Side-chain choices in a minibinder against RNA 2',3'-cyclic phosphodiesterase

A phenylalanine on a strand of the Planctomycetota RNA 2',3'-cyclic phosphodiesterase offers an aromatic ring in a site that also holds several arginines and histidines. This enzyme is the target of a 68-residue helical minibinder. All structures and binding outcomes described here are computed, and none has been measured.

Target sequence: MGVRLFIAIEITDAVREKVLHFQNDLKKASADVKWVAPENLHITLKFIGNTDEEKICGIVDVIHQSVIEIKPFDIRYSGAGTFPAGKYPRVIFAGAVDSSGALASIYERLNRHLTALGVPYDEHTFEAHITVGRVKTHKNIKKLMECVHSYKEFTFGQESIDHLVLMKSNLTREGPIYTRISNICFA

Starting binder sequence: QSAAEEFGFETEEAKEFFQEAMEKVDFFPDGIEDARKVAKKAKKKLSKKDYKNLLKAYKDEFGVDLSN

The predicted pose of the binder on its target:
């Protein structure tokens, strides 16, 4: 039986509250956006994809190997943007700044090490972010983007990161439901 | 199985392709190109009905025609 997995960093309630305030301001534009549920706000570090349940233990072992000698580090949540940038966004996000470089290093190790388990290597550059909404059409997009730009230098908070989370994803018509499978603590 | 039926899919494989295409857009700044590659794989593996429904579901969620 298959499970759909990804590796994430969870945010604190304090950061979540500030990001939700941003999301609520965005909603005032009356744009055609599917908003991420409050409990689903997070940073995705690596998508693993559909996997046999019997392989979960091996995946956890690889994640542990990928964070060997990594110590807790800080993330600053600041700014806002879209993917792609410019006039035709598909995703709206709150920014995450990895000042230590640890998160990018962990991503690269995961990206390489998970190939041994059949997970495709990602050629893209890692860009840490918290997705807050997915744009369906460009109705009222100008008002939406004005709000996004007003948050360019806003600070949502900062926190120390001391673990990763292996997440299971189950997509429903109301949106994805995430379940924690394992916490992988730093040494 | 019942999750596949929520999206009008006959198979879990179709739902899995749909989820993969969604993840590409969420994660990468230019992820629509990767989502189109997923759709090309899906076209080869899914029934015509499930493929058509995948394209419709994706258009409904993201406003993008993956067949382009």
């Amino acid at each position: 039986m298959g499970v759909r997995l990804f590796i994430a960093i969870e945010i604190t309630d304090a950061v979540r509250e500030k990001v939700l305030h941003f999301q609520n301001d965005l909603k005032k534009a009356s744009a055609d956006v599917k908003w991420v549920a409050p409990e689903n706000l997070h940073i995705t570090l690596k998508f693993i994809g559909n996997t046999d349940e019997e392989k979960i233990c091996g995946i956890v072992d690889v994640i542990h190997q990928s964070v060997i000698e990594i110590k807790p580090f800080d993330i600053r949540y600041s700014g806002a943007g879209t993917f792609p940038a410019g006039k035709y966004p598909r995703v709206i996000f709150a920014g995450a700044v990895d000042s230590s470089g640890a998160l990018a290093s962990i991503y690269e190790r995961l990206n390489r090490h998970l190939t041994a388990l059949g997970v495709p290597y990602d050629e893209h550059t890692f860009e840490a972010h918290i997705t807050v909404g997915r744009v369906k059409t460009h109705k009222n997009i100008k008002k939406l983007m004005e709000c996004v730009h007003s948050y360019k230098e806003f600070t949502f908070g900062q926190e120390s990161i001391d673990h990763l989370v292996l997440m299971k994803s189950n997509l429903t018509r109301e949106g994805p439901i995430y379940t924690r499978i394992s916490n992988i603590c730093f040494a | 199985q019942s999750a596949a039926e929520e999206f009008g899919f006959e198979t879990e494989e179709a739902k899995e392709f749909f989820q993969e295409a969604m993840e590409k857009v969420d994660f990468f700044p230019d992820g629509i190109e990767d989502a189109r590659k997923v759709a090309k794989k899906a076209k080869k593996k899914l029934s015509k009905k499930d493929y058509k429904n995948l394209l419709k579901a994706y258009k409904d969620e993201f406003g993008v025609d993956l067949s382009n």

The phenylalanine is target F47. The binder's second helix runs past it, reaching target L171 with its early turns and target R134 near its end. Each design is compared with the parent sequence, the best one so far, from which it is made.

Design 1. The mutations E23→K and D34→I together are predicted to weaken binding greatly. In the parent, binder E23 on helix 2 forms a salt bridge with target R4 and rests against target F47, while binder D34 on helix 3 hydrogen bonds to target H124. The mutant cannot be placed reliably on the target, so its contacts are unknown. Repulsion between lysine and arginine is a plausible cause, though the two mutations are not separated. The parent is kept.

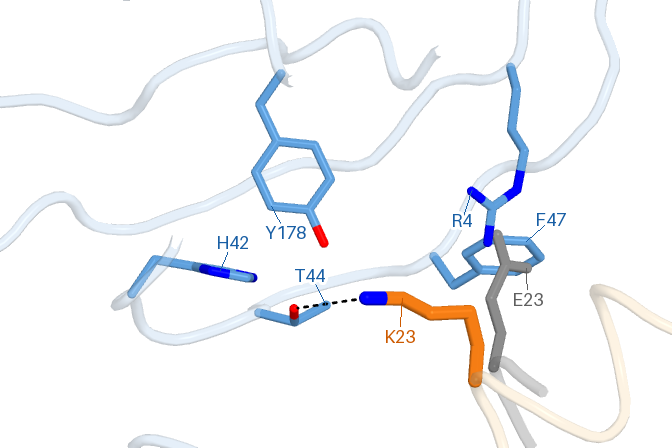
E23→K near target R4, T44 and F47, with the old side chain in gray, the new one in orange and target residues in blue. These views use one predicted model apiece and draw its polar contacts as dashes; only those that persist from model to model count as bonds in the text.

Design 2. Combining E23→M with V25→E is predicted to be neutral. Methionine gives up the salt bridge to target R4 but lies against target R4, F6 and F47. Binder position 25, also on helix 2, trades a nonpolar contact with target R90 for a salt bridge. The methionine's packing or the new ion pair may offset the lost one. Neither mutation is retained.

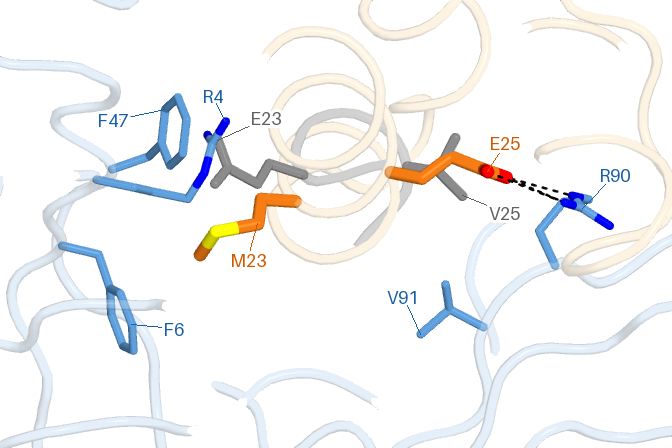
E23→M and V25→E with target R4, F6, F47 and R90.

Design 3. D26→S underperforms badly in silico. At the end of helix 2, the parent's aspartate pairs with target R134, and its backbone hydrogen bonds to target H129. The serine variant yields no trustworthy complex. Serine is short and uncharged, so loss of the salt bridge is a likely explanation. The binder keeps D26.

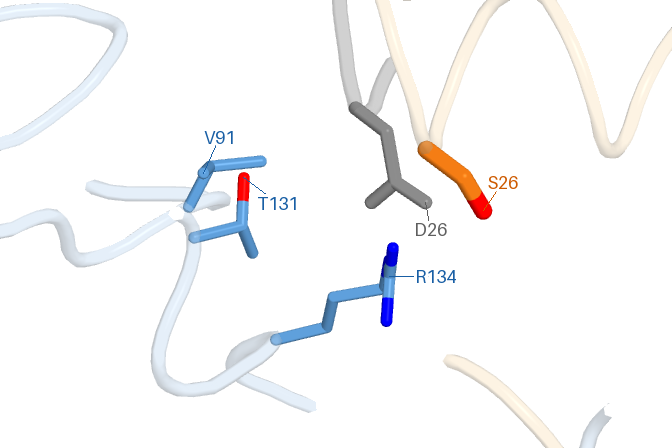
D26→S beside target V91, T131 and R134.

Design 4. With F18→M and E20→Y, both on helix 2, predicted binding is about unchanged. Methionine meets target L171 as the phenylalanine does, suggesting that this contact does not need a ring. Tyrosine lies against target R4, which the glutamate only grazes, and binder Q19 gains a hydrogen bond to target S169. These additions bring no net advantage, and the parent stands.

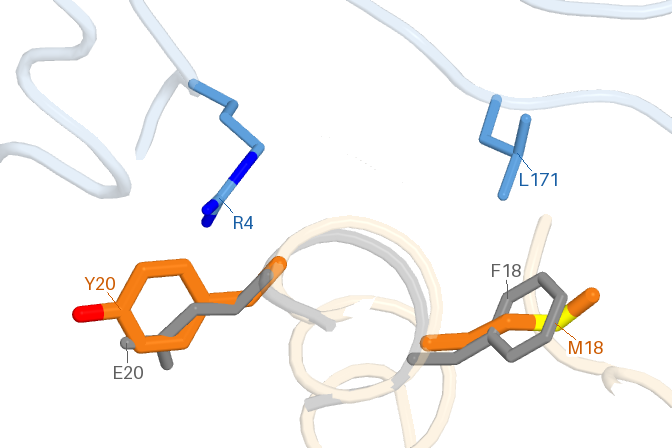
F18→M and E20→Y with target R4 and L171.

Design 5. The pair E6→W and D34→A is expected neither to help nor to hurt. On helix 1, tryptophan stays against target R173 but loses the hydrogen bonds that binder E6 makes there, and binder F7 loses contact with target T172. Alanine gives up the hydrogen bond to target H124 and scarcely reaches it. These polar contacts therefore appear dispensable, which hints that E23→K is the larger problem in design 1. The parent sequence is unchanged.

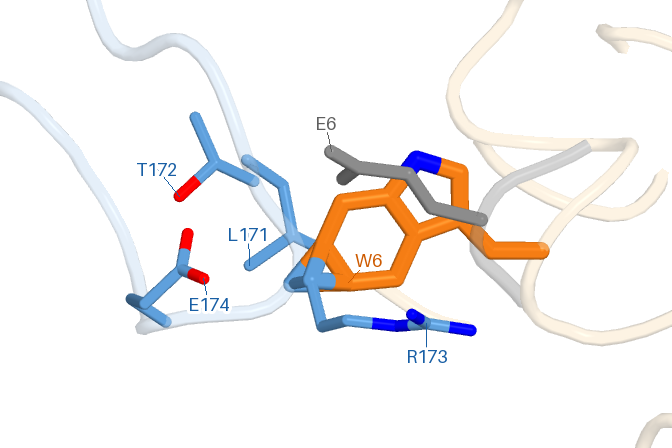
E6→W beside target L171, T172 and R173.

Design 6. A binder carrying Q19→Y and F28→E is predicted to bind far more weakly. Binder Q19 on helix 2 ordinarily touches target R4 and L171, and binder F28, in the following loop, sits against target D122 and H124. No dependable binding arrangement emerges for the mutant. Glutamate may be repelled by target D122, or tyrosine may be too bulky for its place, but the pair cannot distinguish these causes. Both are discarded.

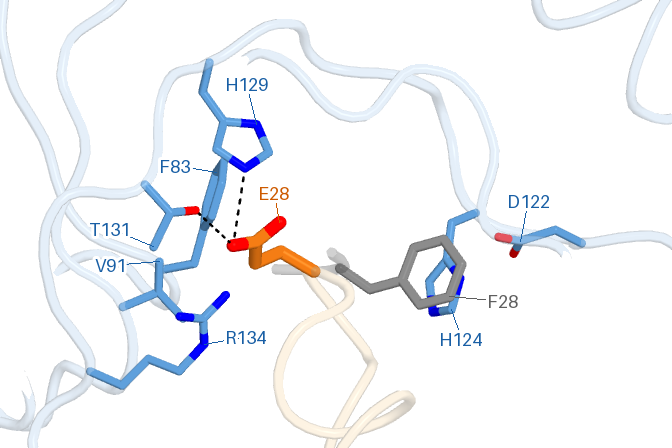
F28→E among target F83, D122, H124 and H129.

Design 7. F62→L is predicted to strengthen binding. The phenylalanine on binder helix 4 leans on target R134, whereas leucine only brushes target R90, V135 and K136. Binder V64 also loses its contact with target R90. The contacts do not explain the gain, although a smaller side chain might ease crowding near target R134. This design becomes the parent sequence.

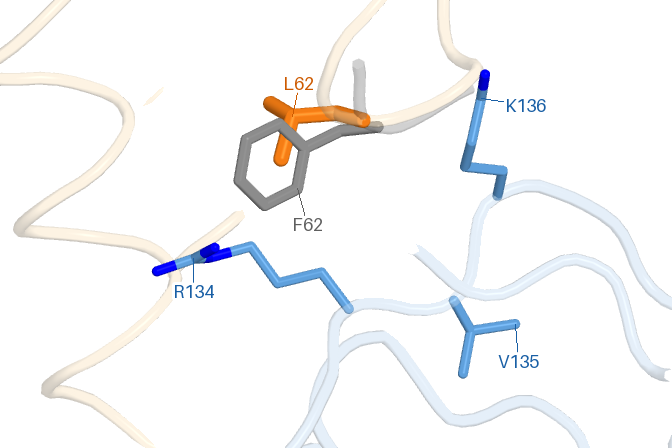
F62→L next to target R134, V135 and K136.

Design 8. E16→N performs about as well as the parent in silico. The glutamate on helix 2 both touches and hydrogen bonds to target N50, and the shorter asparagine keeps the contact without the bond. That hydrogen bond seems to contribute little. The mutation is not carried into the next design.

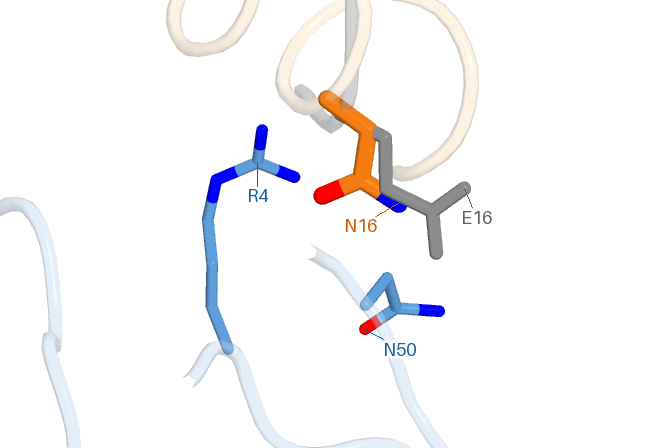
E16→N with target R4 and N50.

Design 9. E23→N is predicted to be strongly deleterious. The parent's glutamate pairs with target R4 and lies on target F47, but the asparagine variant finds no reliable position on the target. Methionine is tolerated here in design 2, albeit alongside V25→E, so charge may be only part of the reason. Asparagine lacks both the charge of glutamate and the nonpolar reach of methionine. Binder E23 stays.

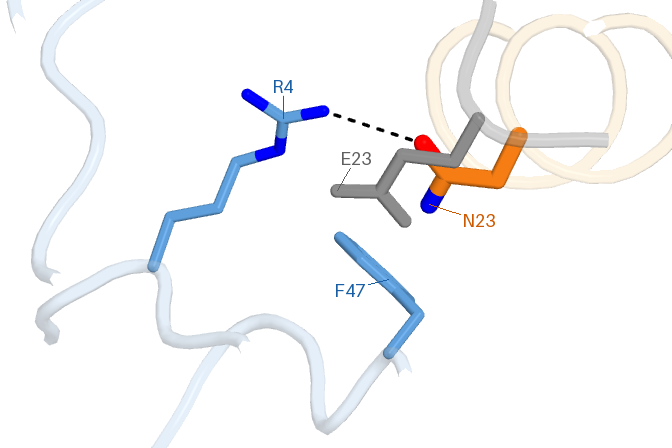
E23→N beside target R4 and F47.

Design 10. K15→L is expected to help. Early in helix 2, the lysine rests on target L171 and hydrogen bonds to its backbone, while the replacement leucine makes only glancing contact. The improvement is not evident from these contacts. It might reflect leucine's preference for helices, or the removal of a positive charge facing an arginine-rich site. L15 joins L62 in the parent sequence.

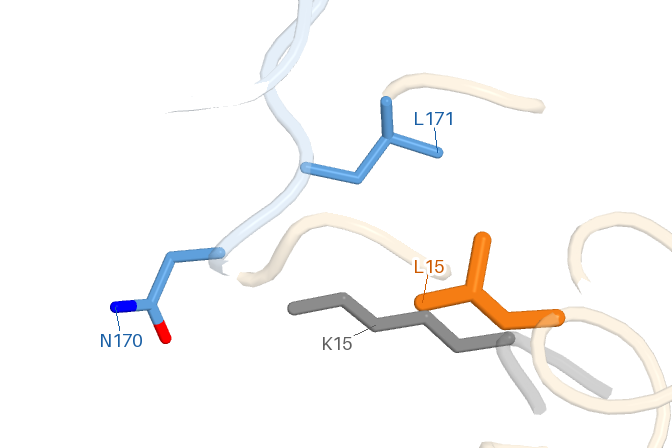
K15→L near target N170 and L171.

Design 11. With E20→D and F27→M, the binder is predicted to bind much more tightly. Aspartate forms a salt bridge with target R4, which the longer glutamate hardly contacts. At the end of helix 2, methionine keeps the phenylalanine's contacts with target T44, L45, F47 and F126 but not Y107. The new ion pair may be responsible, or a flexible chain may fit this largely nonpolar patch better than a rigid ring. Neither mutation is tested alone, and both are carried forward.

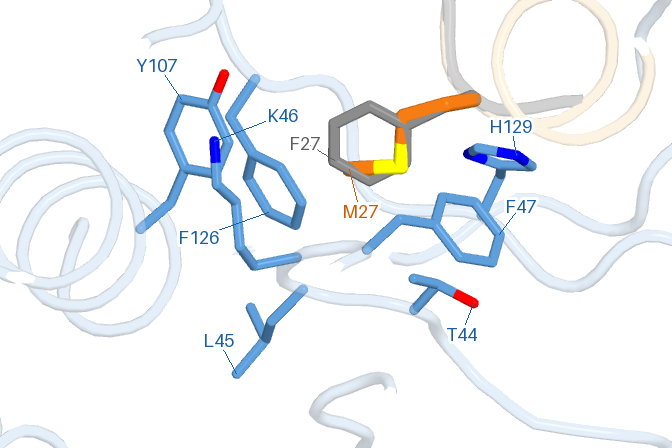
F27→M among target T44, L45, F47, Y107 and F126.

Design 12. F28→Y is predicted to leave binding much the same. The ring still sits against target D122 and H124, and the tyrosine adds hydrogen bonds to target Y107 and D122. A hydroxyl must shed water to make such bonds, and that cost may cancel their benefit. The parent retains F28.

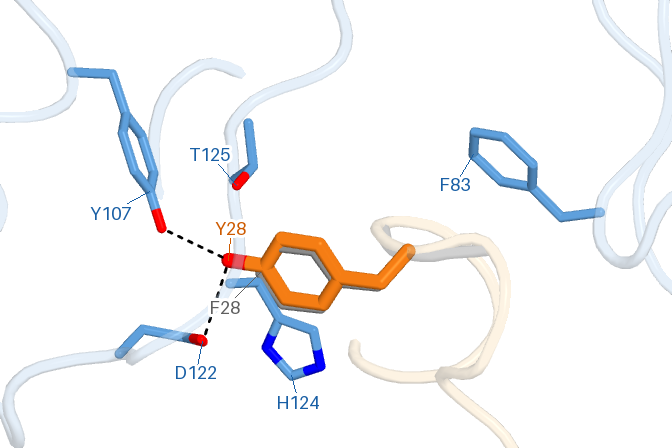
F28→Y with target Y107, D122 and H124.

Design 13. D26→P is expected to hurt. Proline preserves the backbone hydrogen bond to target H129 and touches target V91 and T131, but loses the aspartate's hydrogen bond to T131 and salt bridge to target R134. Binder M22 and E61 engage R134 instead. Meanwhile, binder R36 comes near the like-charged target R90, which loses its hydrogen bond to the backbone of binder L62. Taken with the serine result, this suggests that the carboxylate at position 26 matters, and the parent is kept.

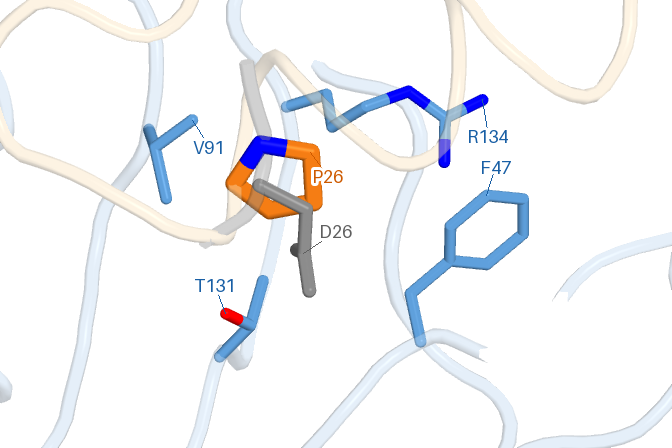
D26→P near target V91, T131 and R134.

Design 14. E23→Y is predicted to weaken binding sharply. Tyrosine still meets target F47, but the salt bridge to target R4 is gone. Binder D26 also parts from target T131, and binder M27 from target F47, although binder V64 regains target R90. Unlike a slender methionine, the ring may push neighboring residues away from their partners. The mutation is dropped.

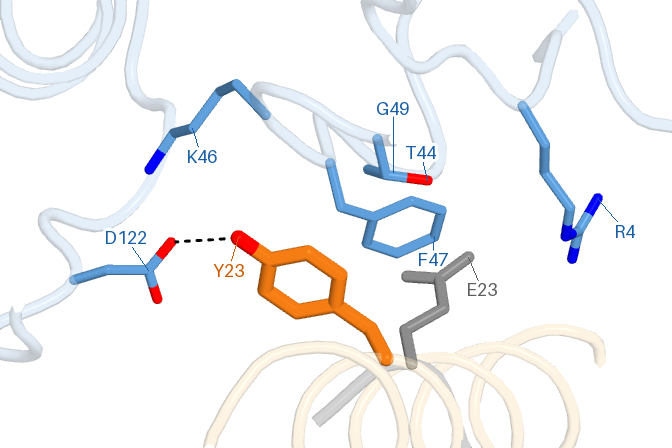
E23→Y among target R4, T44, K46 and F47.

Design 15. The combination of E16→N and V25→I outperforms the parent in silico. Asparagine stays against target N50 but hydrogen bonds to target R4 instead. Isoleucine settles against target R90, where valine only skims target F83, R90 and V91. Target R90 also gains a hydrogen bond to the backbone of binder G63 and a contact with binder V64. The neutral result of design 8 points toward V25→I as the cause, but that design has a different parent and lacks the asparagine's bond to R4, so either mutation may contribute. Both are retained.

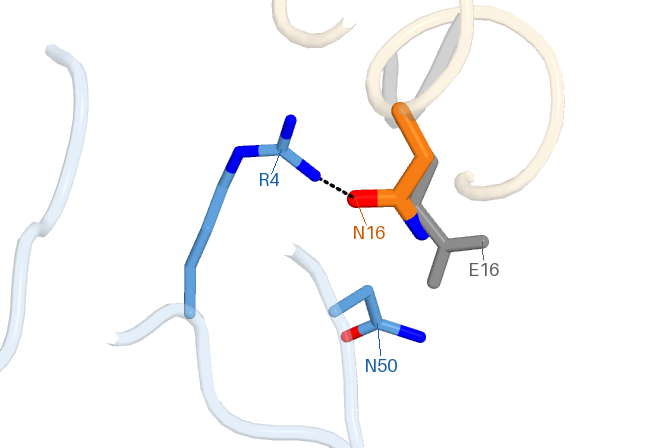
E16→N beside target R4 and N50.

Design 15 is the best overall and is predicted to bind far more tightly than the starting binder. It carries K15→L, E16→N, E20→D, V25→I, F27→M and F62→L.

Final binder sequence: QSAAEEFGFETEEALNFFQDAMEKIDMFPDGIEDARKVAKKAKKKLSKKDYKNLLKAYKDELGVDLSN

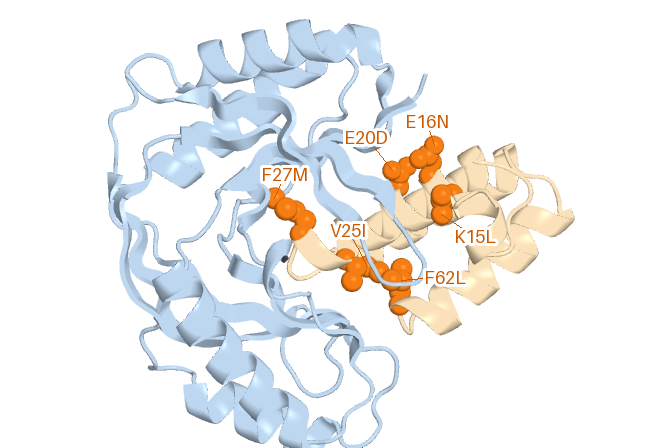
The whole final complex, with the target in pale blue, the binder in pale orange and side chains that differ from the start as orange spheres.

Against this target, the predictions favor a helix that presents carboxylates to arginines and nonpolar side chains to the patch around target F47. Binder E23 and D20 pair with target R4, and binder D26 pairs with target R134 while hydrogen bonding to target T131. Binder M27, favored together with D20, covers target L45, F47 and F126, and either phenylalanine or tyrosine serves at binder position 28. Around this core, the predictions prefer leucine at binder positions 15 and 62, and N16 together with I25.

They disfavor serine or proline at binder position 26 and asparagine or tyrosine at 23, where the only tolerated replacement is methionine, tested with V25→E. Lysine at 23 and glutamate at 28 are also suspect, though each appears only in a double mutant. Extra hydrogen bonds alone are no assurance of tighter predicted binding.